# Design review of a minibinder against Cupin 2 conserved barrel domain protein

The target is a bacterial Cupin 2 conserved barrel domain protein.

Target sequence: MFFFERDLKSVKLDATSERTIKAYGGNLMASEMHFAPGGVGALHSHPHEQIVYVLEGEADFTLGNETRRISRGDSIYVAPNVIHGVVAVTEFKALDVFSPQRQDFLSSK

Starting binder sequence: GLSPEELEELELARKVRKSLKENLEFAKEELKGDDDPEFIEMVKEKEAATKGNGTAQEYARYSAELPIYVHRALNQ

Predicted complex (target, then binder):
Amino acid sequence: MFFFERDLKSVKLDATSERTIKAYGGNLMASEMHFAPGGVGALHSHPHEQIVYVLEGEADFTLGNETRRISRGDSIYVAPNVIHGVVAVTEFKALDVFSPQRQDFLSSK
Amino acid sequence: GLSPEELEELELARKVRKSLKENLEFAKEELKGDDDPEFIEMVKEKEAATKGNGTAQEYARYSAELPIYVHRALNQ
């Protein structure tokens, strides 16, 4: 199934962040996060496994008890139920891949 | 004289403080007309914090709380 960028819709989460579901099917979902500088992705956890791949910019990413600066090309594996969050240092974009799909993202509109 | 690391930390704190101010305005607009004392006090507390010399982590915590409150208030 093709997912063309021109057909995708962003959801504004607050004044400084938005989410765009990029693709989904079977046990996988890819979602793009976009933060303005200083934007915050709150610390949280979920049972889904997650890969974060940095597309643009820099952020401080918290994974469990560790916080590291990440930038374009860096990747993170988030195991089930591990607390994680992010603070954008610059304008920041990342691709989040989840398994299983975040069904809550599909019902939010 | 601040070190490069100290300057970077101050600059990040400024950015996160600005984000918090924008999110306070976003929350007030989403809940326009809300006279709930809890909401009024929460906003007042966070606005007062933006006038100080807080850390990026402190401002990030305040920023993270606003979307949770707004969602709960709108969906009661």
């Amino acid at each position: 199934m093709f997912f063309f960028e021109r057909d995708l819709k962003s959801v504004k989460l607050d004044a400084t962040s938005e989410r765009t579901i990029k693709a989904y099917g079977g046990n996988l979902m890819a979602s793009e996060m976009h933060f303005a500088p200083g934007g915050v992705g709150a610390l949280h956890s979920h049972p889904h496994e997650q890969i974060v791949y940095v597309l643009e910019g820099e952020a401080d990413f918290t994974l469990g008890n560790e916080t590291r600066r990440i930038s374009r090309g860096d990747s993170i594996y988030v195991a089930p139920n591990v607390i994680h969050g992010v603070v954008a240092v610059t304008e920041f974009k990342a691709l989040d891949v989840f398994s299983p799909q975040r069904q809550d993202f599909l019902s939010s509109k | 004289g601040l070190s490069p690391e100290e300057l970077e930390e101050l600059e990040l704190a400024r950015k996160v403080r600005k984000s918090l101010k924008e999110n306070l305005e976003f929350a007030k607009e989403e809940l326009k007309g809300d006279d709930d004392p809890e909401f009024i006090e929460m906003v007042k507390e966070k606005e007062a914090a933006t006038k100080g010399n807080g850390t990026a982590q402190e401002y990030a915590r305040y920023s993270a709380e606003l979307p949770i409150y707004v969602h709960r208030a709108l969906n009661q």

Every structure and binding effect described here is predicted by computation, not measured.

Trial 1. E30Q is predicted to be tolerated, faring about the same as the starting design. Binder position 30, in helix 1, has no lasting contact with the target as glutamate or glutamine, which probably explains why its charge matters little. The starting design remains the reference, the best design so far and the one each trial mutates.

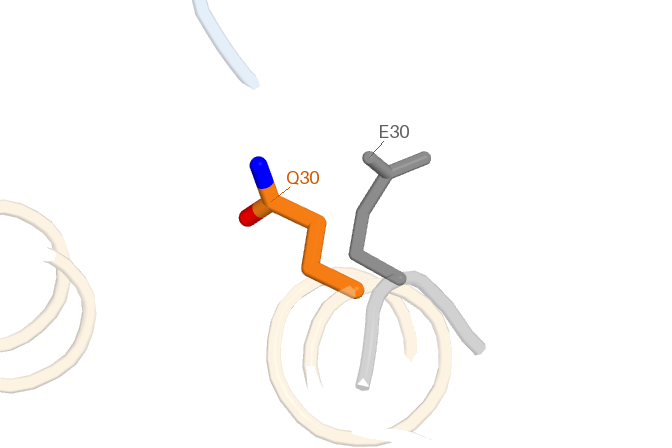
E30Q, with the old side chain gray and the new one orange; target residues, blue in close-ups, are too distant to appear here. Only one of the repeated predictions is pictured each time, with dashes for its possible hydrogen bonds; a bond that most other predictions lack is treated as absent in the text.

Trial 2. With N23V, the design is expected to be a much weaker binder. Asn23, in binder helix 1, rests against target Asp14 and hydrogen bonds to the backbone of target Ala15. Valine's side chain cannot form that bond, which may be why the variant has no reliable placement on the target.

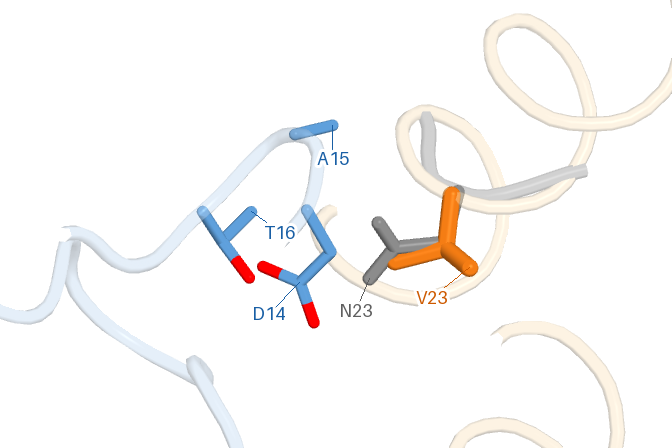
N23V overlaid on the reference pose, with target Asp14, Ala15 and Thr16.

Trial 3. N23L is predicted to be severely damaging. Leucine is closer to asparagine in shape, but it too lacks an amide to offer the backbone of target Ala15, and the modelled complex is again uncertain. Filling the space is apparently not enough.

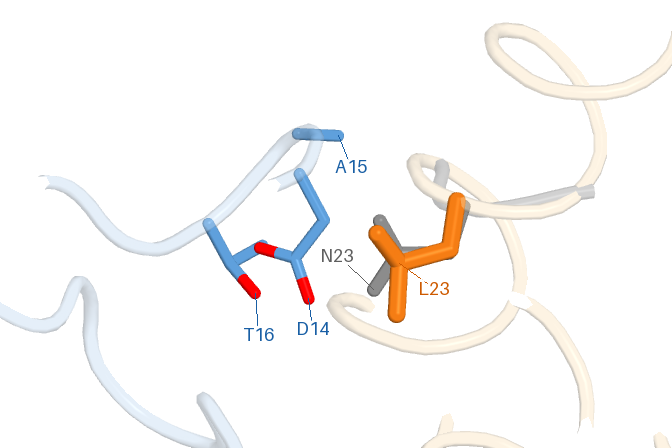
N23L laid onto the reference pose beside target Asp14, Ala15 and Thr16.

Trial 4. S63L is superior by the score. Binder position 63, in helix 3, lies against target Val40 before and after, but leucine offers that strand residue a larger nonpolar surface, a likely source of the gain. Binder Asn23 also picks up packing against target Ala15. S63L is carried forward into the reference.

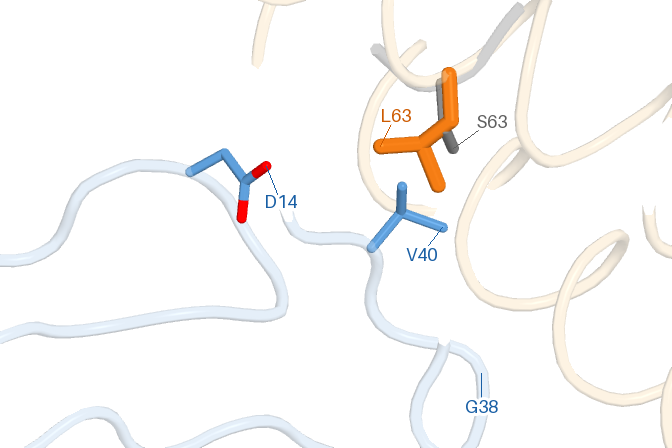
S63L with target Asp14, Gly38 and Val40.

Trial 5. The L63K variant is expected to be a weaker binder. Lysine still touches target Val40, and adds a hydrogen bond to its backbone and a salt bridge to target Asp14, while binder Ala64 loses contact with target Ala42. The new polar bonds may not repay the cost of partly burying a charge. Leu63 stays.

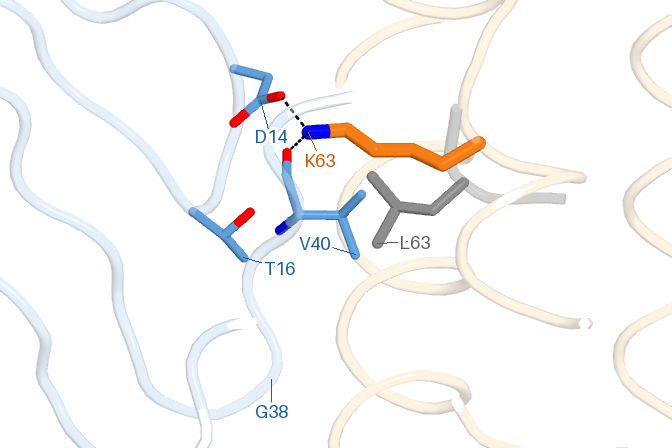
L63K among target Asp14, Thr16, Gly38 and Val40.

Trial 6. N75D is level with the reference by the score. Asn75, at the end of binder helix 3, has no persistent target contact, and aspartate only grazes target Asp104. The binder shifts its position and its Tyr69 gains a hydrogen bond to target Asp14, without evident net benefit. The mutation is not kept.

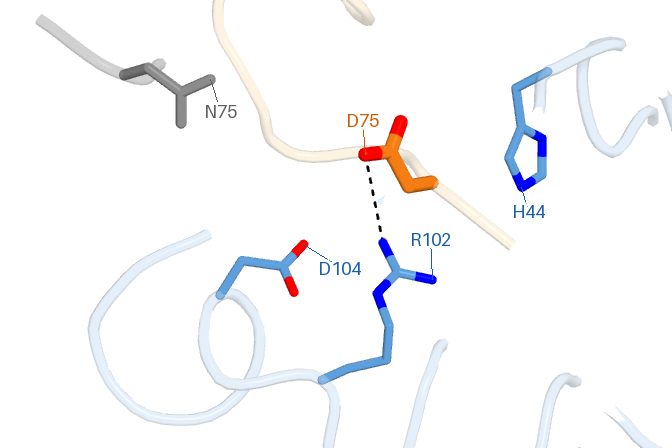
N75D with the earlier binder laid onto the new pose, near target His44, Arg102 and Asp104.

Trial 7. V16M is predicted to be highly damaging. Val16, in binder helix 1, sits against target Gly38, and with methionine no dependable binding arrangement emerges. Glycine allows a helix to approach closely, so there is probably little room for a longer side chain.

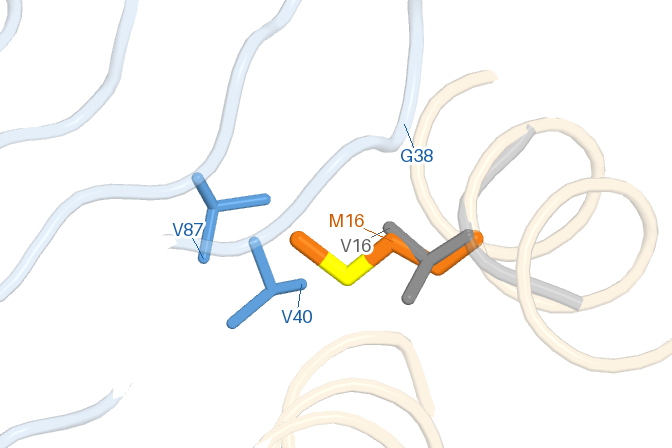
V16M overlaid on the reference pose, with target Gly38, Val40 and Val87.

Trial 8. By the score, S19Q is far inferior. Ser19, in binder helix 1, nestles against target Gly38 and hydrogen bonds to both its backbone and target Thr16. The glutamine variant cannot be placed with confidence. Although polar, glutamine is probably too long to reproduce the close-range bonds of serine.

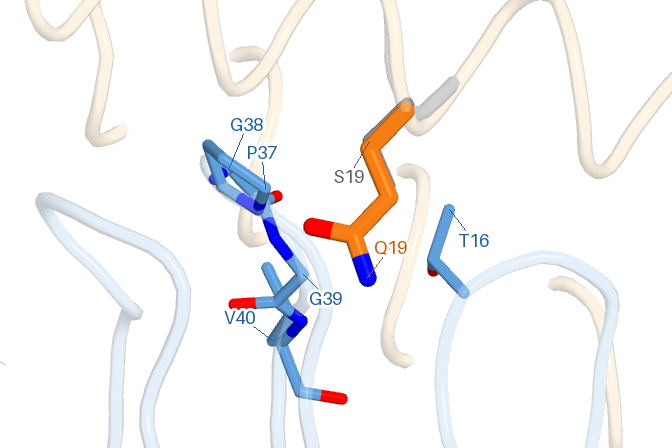
S19Q laid onto the reference pose, with target Thr16, Pro37, Gly38, Gly39 and Val40.

Trial 9. F26W is predicted to be advantageous. Phe26, in binder helix 1, lies across target Lys12, Asp14 and Ala15; tryptophan keeps the last two and exchanges Lys12 for target Leu13. Binder Pro67 also gains contact with target Asp14 relative to the reference. The broader ring plausibly covers this stretch of strand and loop better. The reference now carries F26W/S63L.

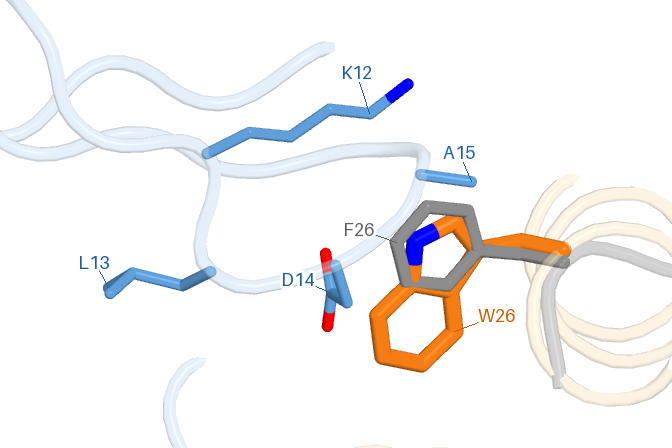
F26W with target Lys12, Leu13, Asp14 and Ala15.

Trial 10. E22L gives what is expected to be a much weaker binder. Either side chain at this position in binder helix 1 only brushes target Ala15 and Thr16, but with leucine, binder Ser19 loses its hydrogen bond to target Thr16. The harm may therefore be indirect, acting one helical turn away.

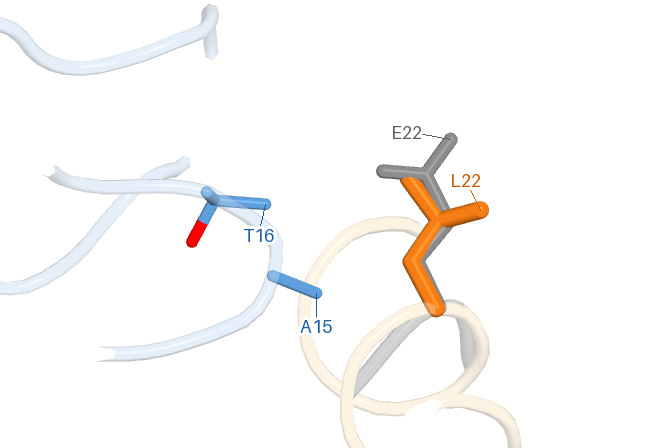
E22L beside target Ala15 and Thr16.

Trial 11. T55K is far inferior to the reference by the score. Neither threonine nor lysine at this binder loop position keeps contact with the target, although binder Pro67 loses its packing against target Asp14. The contacts do not explain so large an effect.

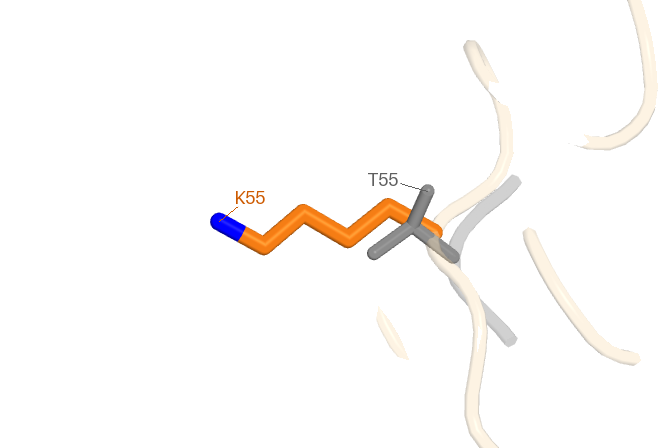
T55K, with no target residue near enough to draw.

Trial 12. A64F is predicted to be very damaging. Ala64, in binder helix 3, touches target Ala42, and phenylalanine does the same without finding another partner. The unchanged contact gives no clear cause, though the ring may be too bulky for the space beside this target loop.

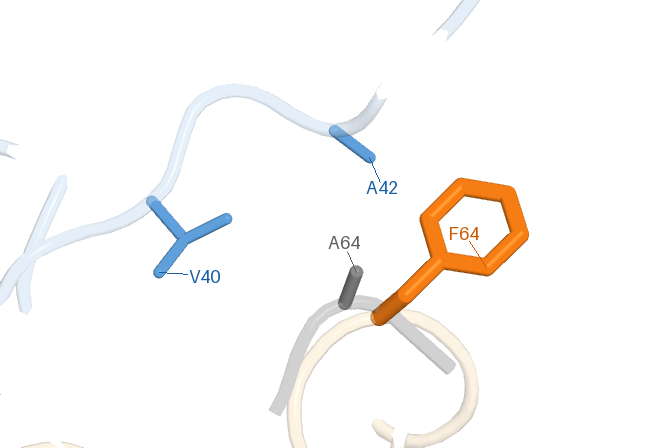
A64F with target Val40 and Ala42.

Trial 13. The E8Q mutation is predicted to be tolerated, with no real change. Glu8, in binder helix 1, forms a salt bridge with target Arg69, whereas glutamine holds no consistent contact. The bridge seems to contribute little, as is common for charge pairs exposed to water. The reference keeps Glu8.

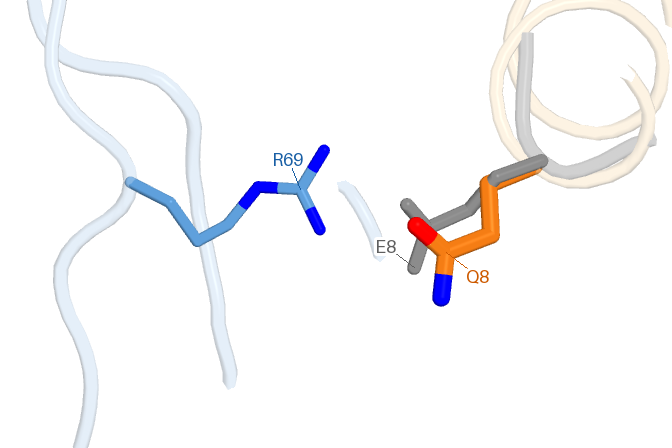
E8Q and target Arg69.

Trial 14. The N23G design is expected to be a far weaker binder. In the current reference, binder Asn23 touches target Asp14 and Ala15 and hydrogen bonds to the Ala15 backbone and target Thr16. With glycine, the binding geometry is uncertain. Glycine can loosen a helix, but the missing amide is the explanation shared with valine and leucine.

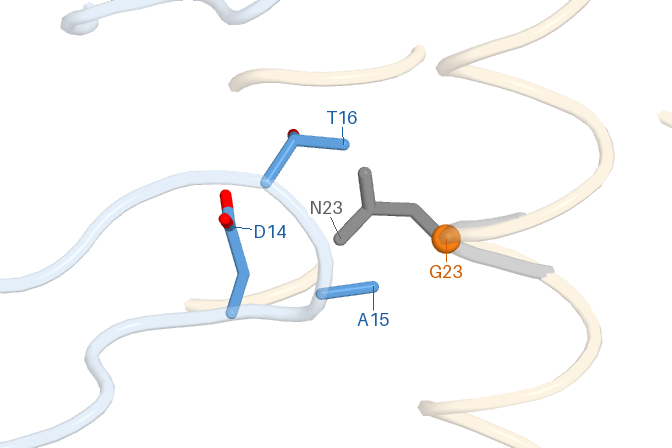
N23G overlaid on the reference pose, with target Asp14, Ala15 and Thr16.

Trial 15. S19N is predicted to be strongly damaging. Binder Ser19 bonds to target Thr16 and the backbone of target Gly38, while the asparagine variant yields no trustworthy complex. Both amides tried here fare badly, suggesting that the site needs serine's small size and that polarity alone is insufficient.

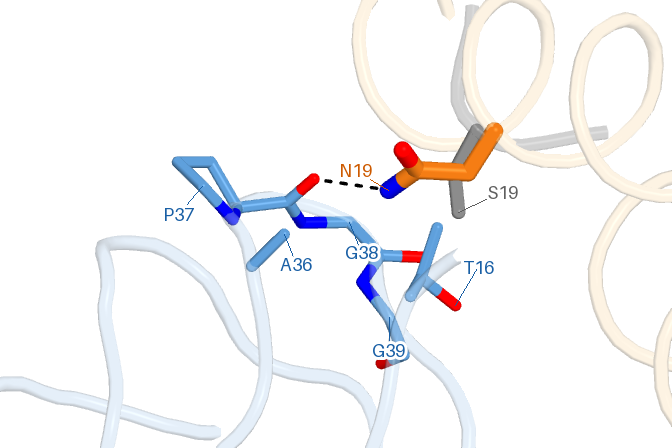
S19N with target Thr16, Ala36, Pro37, Gly38 and Gly39.

Trial 16. L63N is inferior by the score. Asparagine retains the contact with target Val40, while binder Asn23 gains a hydrogen bond to target Asp14 but loses its bond to target Thr16 and its packing against target Ala15. Together with serine and lysine, this suggests that Val40 is better matched by a nonpolar partner.

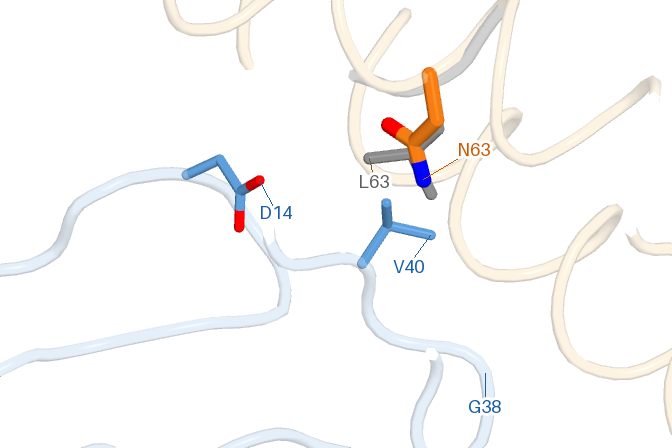
L63N beside target Asp14, Gly38 and Val40.

Trial 17. With A60Y, a much weaker binder is expected. Ala60, in binder helix 3, meets target Val40, and the tyrosine variant has no well-defined position on the target. A large ring in place of a methyl group probably holds the two surfaces apart.

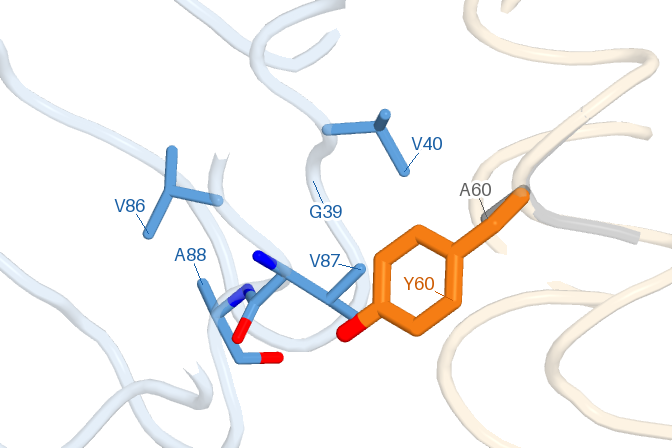
A60Y laid onto the reference pose, with target Gly39, Val40, Val86, Val87 and Ala88.

Trial 18. N23D is predicted to be severely damaging. The hydrogen bonds of binder Asn23 with target Ala15 and Thr16 give way to a complex that cannot be modelled reliably. Aspartate has nearly the same shape, but lacks the amide's hydrogen bond donor and brings a negative charge near target Asp14. Either could contribute, and the missing donor is common to every replacement tried here.

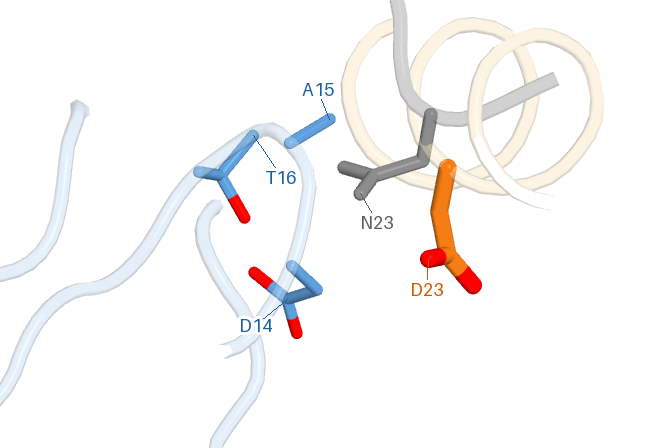
N23D with target Asp14, Ala15 and Thr16.

The best design overall is F26W/S63L. It is expected to be a much stronger binder than the starting design, and its interface is predicted with confidence.

Final binder sequence: GLSPEELEELELARKVRKSLKENLEWAKEELKGDDDPEFIEMVKEKEAATKGNGTAQEYARYLAELPIYVHRALNQ

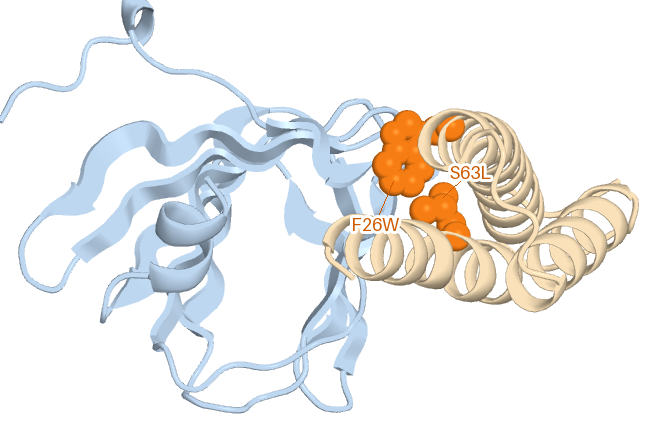
The final complex, with the target pale blue, the binder pale orange and the F26W/S63L side chains as orange spheres.

The predictions favor a binder whose helices 1 and 3 fit closely against target Leu13 to Thr16 and Gly38 to Ala42. In helix 1, they call for a small hydroxyl at Ser19, bonded to target Thr16 and the Gly38 backbone, and a neutral amide at Asn23, bonded to target Thr16 and the Ala15 backbone. Extra bulk is favored at binder position 26, where tryptophan covers target Leu13 to Ala15, and at 63, where leucine suits target Val40 better than the polar or charged residues tried. Binder Val16, Ala60 and Ala64, facing target Gly38, Val40 and Ala42 respectively, appear best kept compact.

In the final model, binder Leu12 also rests on target Val87 and Val89, binder Pro67 touches target Asp14, and binder Lys15 and His71 bond to the backbones of target Val89 and Leu13, although no trial tests these positions. Conservative changes at binder positions 8, 30 and 75 make little predicted difference. The predictions argue against replacing Asn23, enlarging binder positions 16, 19, 60 or 64, and assuming that a residue with little target contact is free to change, as E22L and T55K show.